# A nanobody against an ArnR1-like winged helix-turn-helix protein

The binder covers a patch of short β-strands and the adjoining loop and helix ends on an ArnR1-like winged helix-turn-helix domain-containing protein from Candidatus Marsarchaeota. It is a nanobody (VHH), and it meets this surface through its CDR3 loop. All structures and binding changes here are a model's predictions, not experimental observations.

Target sequence: MEGKLKVTKERYRSRVSIIVDVLKAVESEDNEDQRLTHIMSKANLPYNRFSSILSDLVSKGLIAEKGSGEKKSYALTPKGKKYVQEYEKFKKLSEAFGLNI

Starting nanobody: QVQLQESGGGLVQAGGSLRLSCAASERIDSFYAMGWFRQGPGKEREFAAAINLKTGNTYYADSVKGRFTISRDNDKNTVYLQMNSLKPDDTAVYYCAATRWTVVSAEVFTGLVEYWGQGTQVTVSS

Modelled complex:
């Protein structure tokens, strides 16, 4: 019954890692109109999943948006920046114990 | 180019009142939020009050809650700060601020201000 699943472009990621990848993708586009497709590509997510995560992060105040339609831009809030910082600290700690996250 | 112009500052005795105005060079409904920050002598700039221009929700620092009221007049492209029961500790340069970013809290607003006014001095004497 088990088939061989091959995820050619998708790496193995936890939910927290996916959230942080989205936040980092948004942060890397500072100072320009940030295009949804460019952020989505950097986060390595299909559109529907990316859209759901992005909407959730906006409602929780980790990401802010500006504009409408095709001219929508995204930025990290201070809360979103703090989240990434705390994740990176935890990731470094985990790696010091030989754990991958 | 967005310009914000504050007015209404001045010298007032403790217990008195002032109303600050911030006139924008464009329609204020083009912003998501507007508000006021202040910087006292030798202090860092701190949040005082904000209004979400899409929802009407208002936010206040604990130090001014109950004494300051933020309001807007869309027809005049102006946001107001009514300051009552003024204390010497309220002495500061007051800055108008605005953003087009979505704002769900005072902390979010503080980190996402895009436009600042030049400031207006408020001095509260004992």
């Amino acid at each position: 019954m088990e088939g061989k699943l091959k995820v050619t472009k998708e790496r193995y990621r936890s939910r927290v890692s996916i959230i942080v990848d989205v936040l980092k993708a948004v942060e890397s586009e500072d100072n320009e109109d940030q295009r949804l497709t460019h952020i989505m590509s950097k986060a390595n997510l299909p559109y529907n999943r990316f859209s759901s995560i992005l909407s959730d992060l906006v409602s929780k105040g980790l990401i802010a948006e500006k504009g409408s339609g095709e001219k929508k831009s995204y930025a990290l809030t201070p809360k979103g920046k703090k989240y990434v910082q705390e994740y990176e600290k935890f990731k470094k700690l985990s790696e010091a114990f030989g754990l991958n996250i | 180019q967005v310009q914000l112009q504050e007015s209404g500052g001045g010298l007032v005795q403790a217990g008195g009142s002032l109303r600050l105005s911030c006139a924008a060079s464009e329609r204020i409904d083009s912003f998501y939020a507007m508000g006021w920050f202040r910087q006292g002598p030798g202090k860092e700039r701190e949040f005082a009050a904000a209004i979400n221009l899409k929802t009407g929700n208002t936010y206040y620092a604990d130090s001014v809650k109950g004494r300051f009221t933020i309001s807007r007049d869309n027809d005049k492209n102006t946001v107001y700060l009514q300051m009552n029961s003024l204390k010497p500790d309220d002495t500061a340069v007051y800055y108008c601020a605005a953003t087009r970013w979505t704002v769900v809290s005072a902390e979010v607003f503080t980190g996402l201000v895009e436009y600042w006014g030049q400031g207006t001095q408020v001095t509260v004497s004992s």

Numbering is sequential along each chain and follows no antibody scheme. Each trial makes one or more swaps in the nanobody and is compared with the parent, the best design up to that point.

## The strand at target E65 and K66

Trial 1 combines R100S and T102I, and the predicted effect is strongly negative. In the parent, binder R100 rests against target K66, while binder T102 lies against target E65 and hydrogen-bonds to its backbone, including a bond between the two main chains. The variant cannot be placed on the target with confidence. A shorter side chain at 100 or the loss of the hydroxyl at 102 could be responsible.

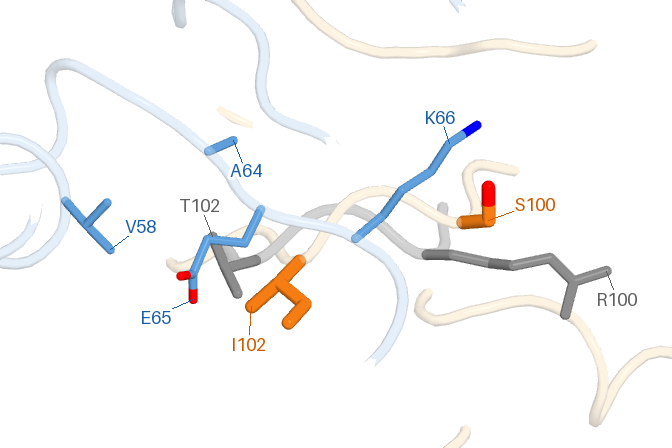
R100S and T102I near target V58, A64, E65 and K66, with old side chains in gray, new ones in orange and target residues in blue. Each close-up shows one of several predicted models, with close polar atoms joined by dashes; the description keeps to bonds found in a majority of the models.

Trial 2 makes T102Y alone, giving a far poorer predicted binder. The model finds no dependable arrangement to replace the threonine's hydrogen bonds with target E65. Tyrosine also has a hydroxyl, but carries it beyond a large ring, so the site probably favors a small polar side chain that lets the backbones stay close.

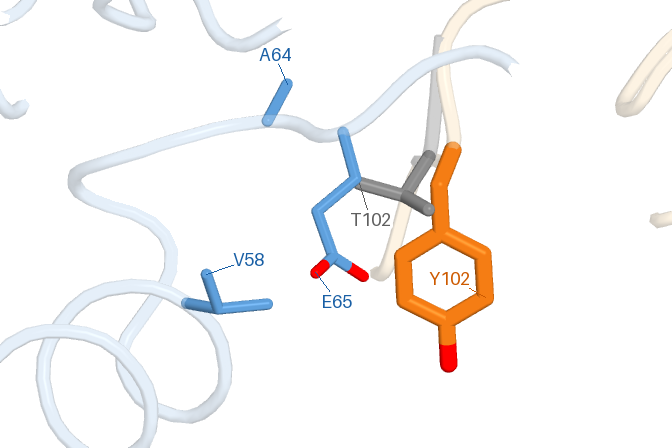
T102Y beside target V58, A64 and E65.

Trial 3, E114Q, is predicted to be harmful. Binder E114 forms a salt bridge with target K66 in the parent, whereas the glutamine variant has no reliable placement. Glutamine keeps nearly the same shape but is neutral, which points to the charge as the useful feature.

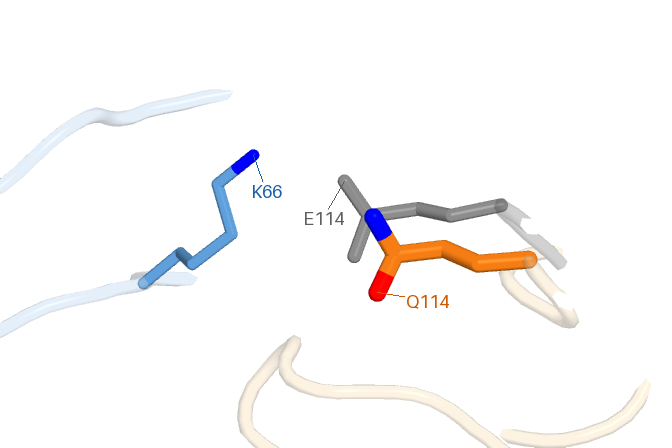
E114Q next to target K66.

Trial 4 pairs R100W with E114D and is far inferior by the score. Both original residues meet target K66, one through packing and one through the salt bridge, and the new complex is too uncertain to read. Aspartate keeps the charge with less reach, and tryptophan puts a rigid ring in place of a flexible chain. Their effects cannot be separated.

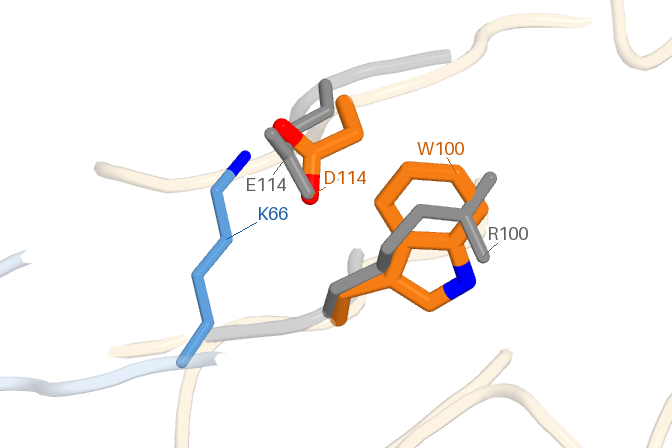
R100W and E114D around target K66.

In trial 5, L112F and E114F together have a large negative predicted effect. The parent's L112 only grazes target A64, L76 and T77, and its E114 pairs with target K66. The model cannot settle the variant's position. Removing the acid is a plausible cause given trial 3, but this pair says little about phenylalanine at 112 itself.

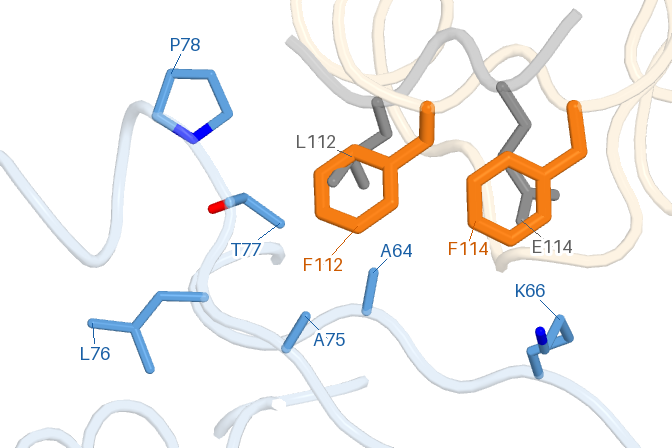
L112F and E114F with target A64, K66, A75, L76, T77 and P78.

Trial 6 introduces E114Y, and the result is a poorer predicted binder. The parent's salt bridge to target K66 gives way to an uncertain placement. An aromatic ring can attract a lysine's positive charge, but here it apparently does not substitute for a carboxylate.

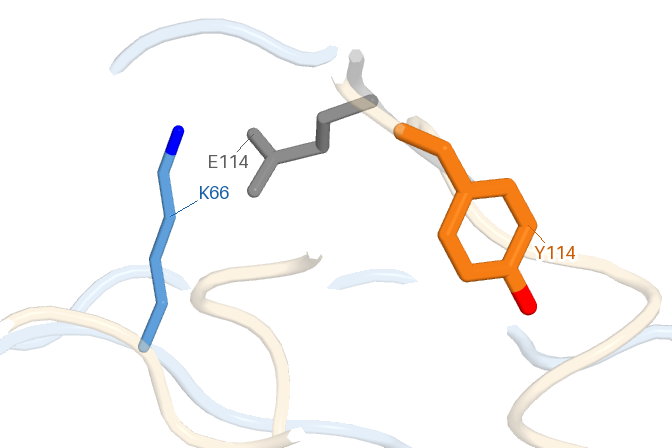
E114Y next to target K66.

Trial 7 combines E107M with E114Y and is predicted to be very harmful. Besides the acid facing target K66, it replaces binder E107, which lightly touches target P78. The loss is larger than with E114Y alone, suggesting an added cost from methionine, although neither variant is placed well enough to show why.

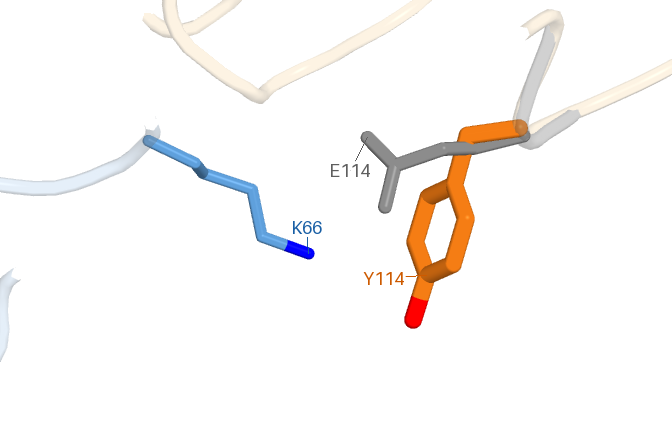
E114Y near target K66, with the variant laid onto the earlier design's pose.

## Target T77 and the neighboring strands

Trial 8 makes V108D, and the predicted effect is positive. Both valine and aspartate sit against target T77, so the contacts alone do not explain the gain. T77 leads into a helix beginning around P78, with target K79 close by. An acid may suit the partial positive charge at a helix's start and the nearby lysine, though no salt bridge is modelled. V108D is carried forward into the new parent.

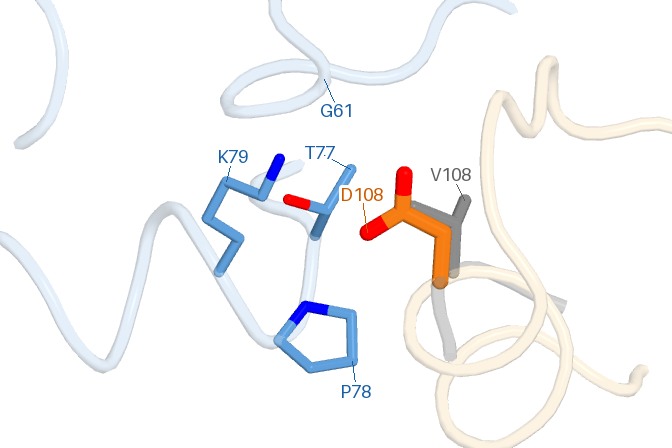
V108D beside target G61, T77, P78 and K79.

With W101V, trial 9 is far inferior by the score. The parent's W101 spreads across target A64, E65, K66, S73, Y74 and A75, while the valine variant has no trustworthy position on the target. Valine is hydrophobic too, but is probably much too small to cover the strand surface that the indole ring spans.

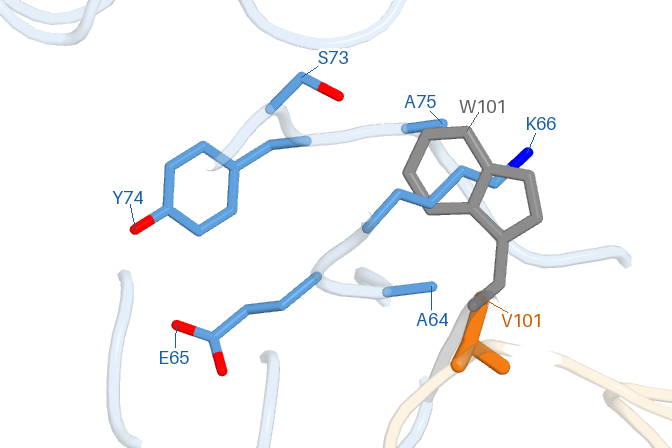
W101V over target A64, E65, K66, S73, Y74 and A75.

Trial 10, D108E, yields a poorer predicted binder. Glutamate keeps the aspartate's contact with target T77 and also reaches target G61, so an added contact need not be a gain. Since the charge is unchanged, the longer, more flexible side chain may simply position its carboxylate less well. The parent keeps D108.

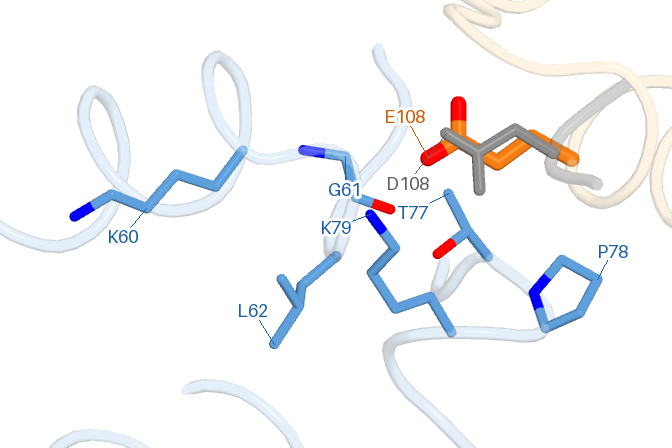
D108E among target K60, G61, L62, T77, P78 and K79.

The swap in trial 11 is L112N, which is predicted to be harmful. In this parent, leucine brushes target A64, L76, T77 and P78; asparagine retains only faint contact with A64 and T77. A smaller, polar side chain seems a weak match for this fairly nonpolar patch.

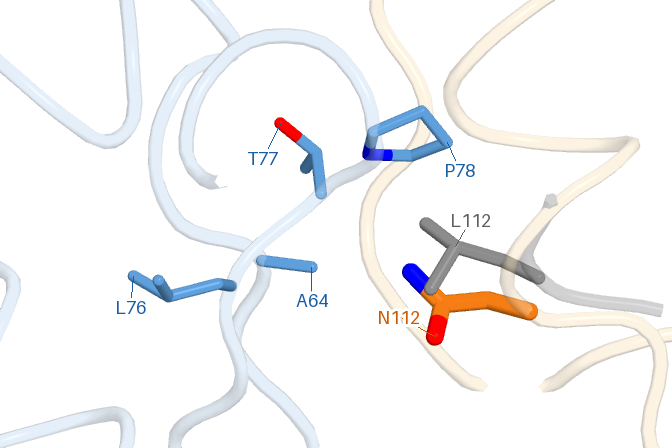
L112N near target A64, L76, T77 and P78.

## Target K66 and P78

Trial 12 brings together R100L and E107Q, with a negative predicted effect. Binder L100 lies against target K66 as the arginine does, and binder Q107 skims target P78 as the glutamate does. These unchanged contacts leave the loss unexplained. Each swap removes a charge, and neither can be singled out.

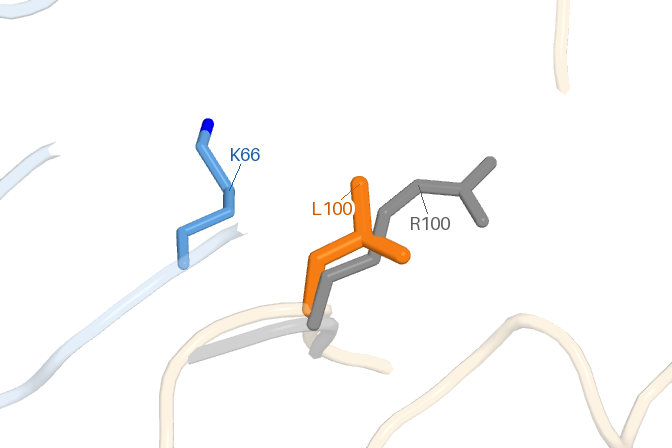
R100L against target K66.

Trial 13 applies E114Q to the parent carrying D108, and the variant is inferior by the score. The salt bridge with target K66 dwindles to a marginal touch. This agrees with trial 3 and strengthens the inference that the lysine needs a charged partner, for which a similarly shaped amide is not enough.

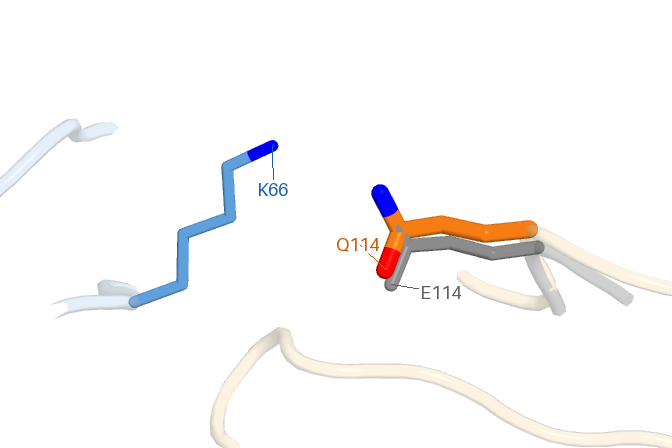
E114Q alongside target K66.

Trial 14 combines G111A and L112F, producing a better predicted binder. Binder G111 hardly meets target P78, but alanine's methyl group settles against the proline ring. At 112, leucine's glancing contacts with target A64, L76, T77 and P78 become firmer packing of phenylalanine against A64, A75 and T77.

Both swaps appear to fill space with nonpolar atoms, and neither can take the credit alone. The result also suggests that the loss in trial 5 owes more to E114F than to L112F, although the parents differ. Both swaps are carried forward.

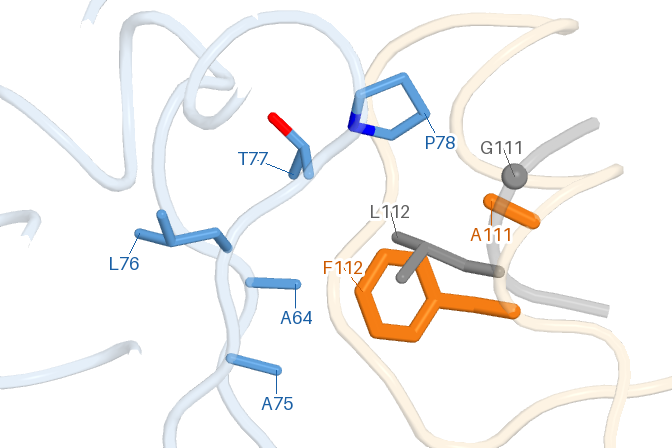
G111A and L112F with target A64, A75, L76, T77 and P78.

Trial 15, E107D, is predicted to be harmless, with about the same result as the parent. Binder E107 now lies firmly against target P78, and the shorter aspartate only just reaches it. That packing therefore seems to contribute little, at least while the negative charge remains. The parent stays unchanged.

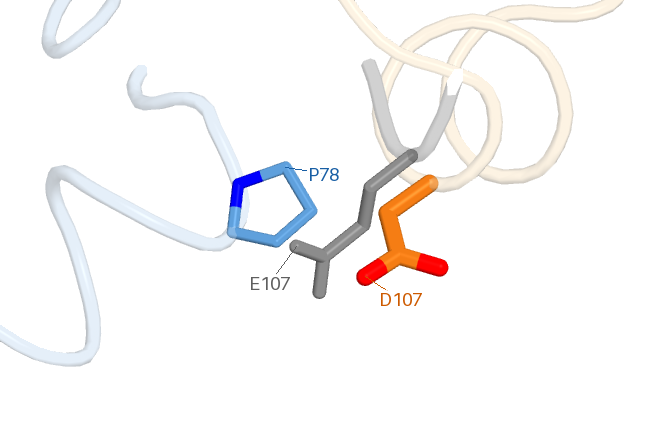
E107D beside target P78.

## The helix end at target V58 and the strand face

For V104N in trial 16, the predicted effect is positive. Valine makes slight contact with target V58, S59 and G61, and asparagine makes slight contact with just V58 and G61. No new interaction accounts for the gain. A polar residue may be more comfortable at this rim position, or may favor the loop's shape. V104N joins the parent.

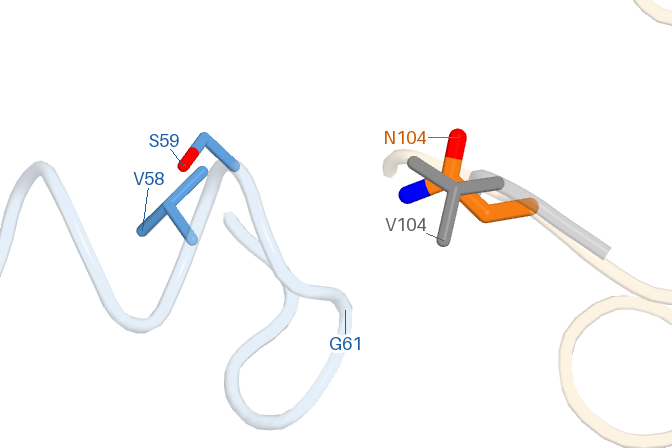
V104N near target V58, S59 and G61.

Trial 17 makes W101H and gives a far poorer predicted binder. Tryptophan covers target A64, E65, K66, S73, Y74 and A75, whereas histidine holds on to K66 alone. Together with W101V, this suggests that neither a small aromatic ring nor a small hydrophobic group can replace the broad indole.

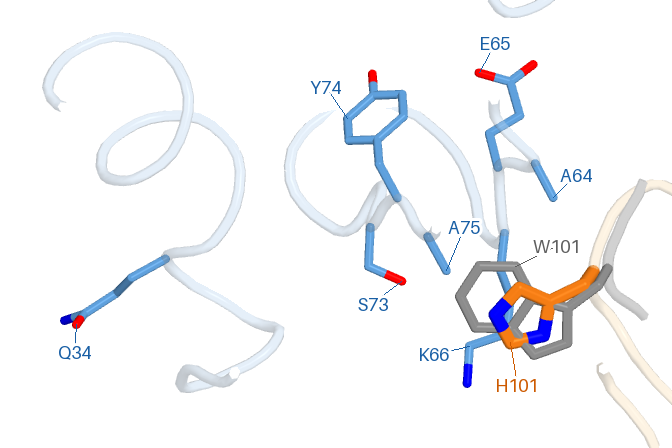
W101H with target Q34, A64, E65, K66, S73, Y74 and A75.

## The whole interface

The best design overall comes from trial 16 and carries V104N, V108D, G111A and L112F. It is a far better predicted binder than the starting nanobody, and the model is moderately confident in its interface.

Final nanobody: QVQLQESGGGLVQAGGSLRLSCAASERIDSFYAMGWFRQGPGKEREFAAAINLKTGNTYYADSVKGRFTISRDNDKNTVYLQMNSLKPDDTAVYYCAATRWTVNSAEDFTAFVEYWGQGTQVTVSS

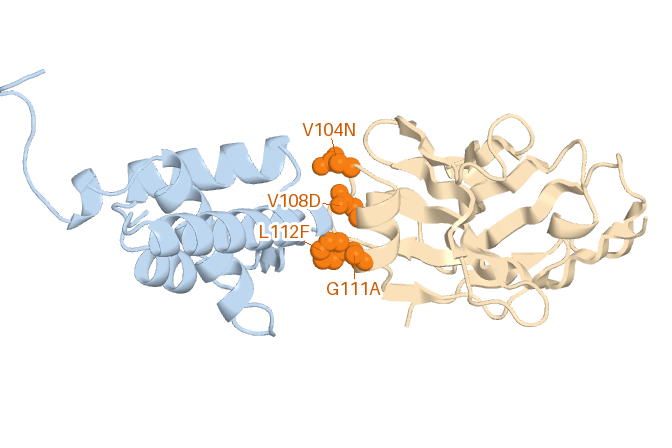
The whole final complex, with the target in pale blue, the binder in pale orange and the side chains that differ from the start as orange spheres.

On the target's strands, the predictions favor a broad tryptophan at binder 101, a threonine at 102 that hydrogen-bonds to the backbone of target E65, and a glutamate at 114 paired with target K66. Arginine at binder 100 also lies against K66, though its contribution is never tested alone.

Around target T77 and P78, they favor the short acid aspartate at binder 108 and the nonpolar pair of alanine at 111 and phenylalanine at 112, the latter extending onto target A64 and A75. Either acid serves at binder 107, and asparagine is preferred to valine at 104 on the rim.

The changes to avoid, by these predictions, are shrinking W101, putting a bulky ring at 102, neutralizing E114, lengthening D108 and placing a small polar side chain at 112.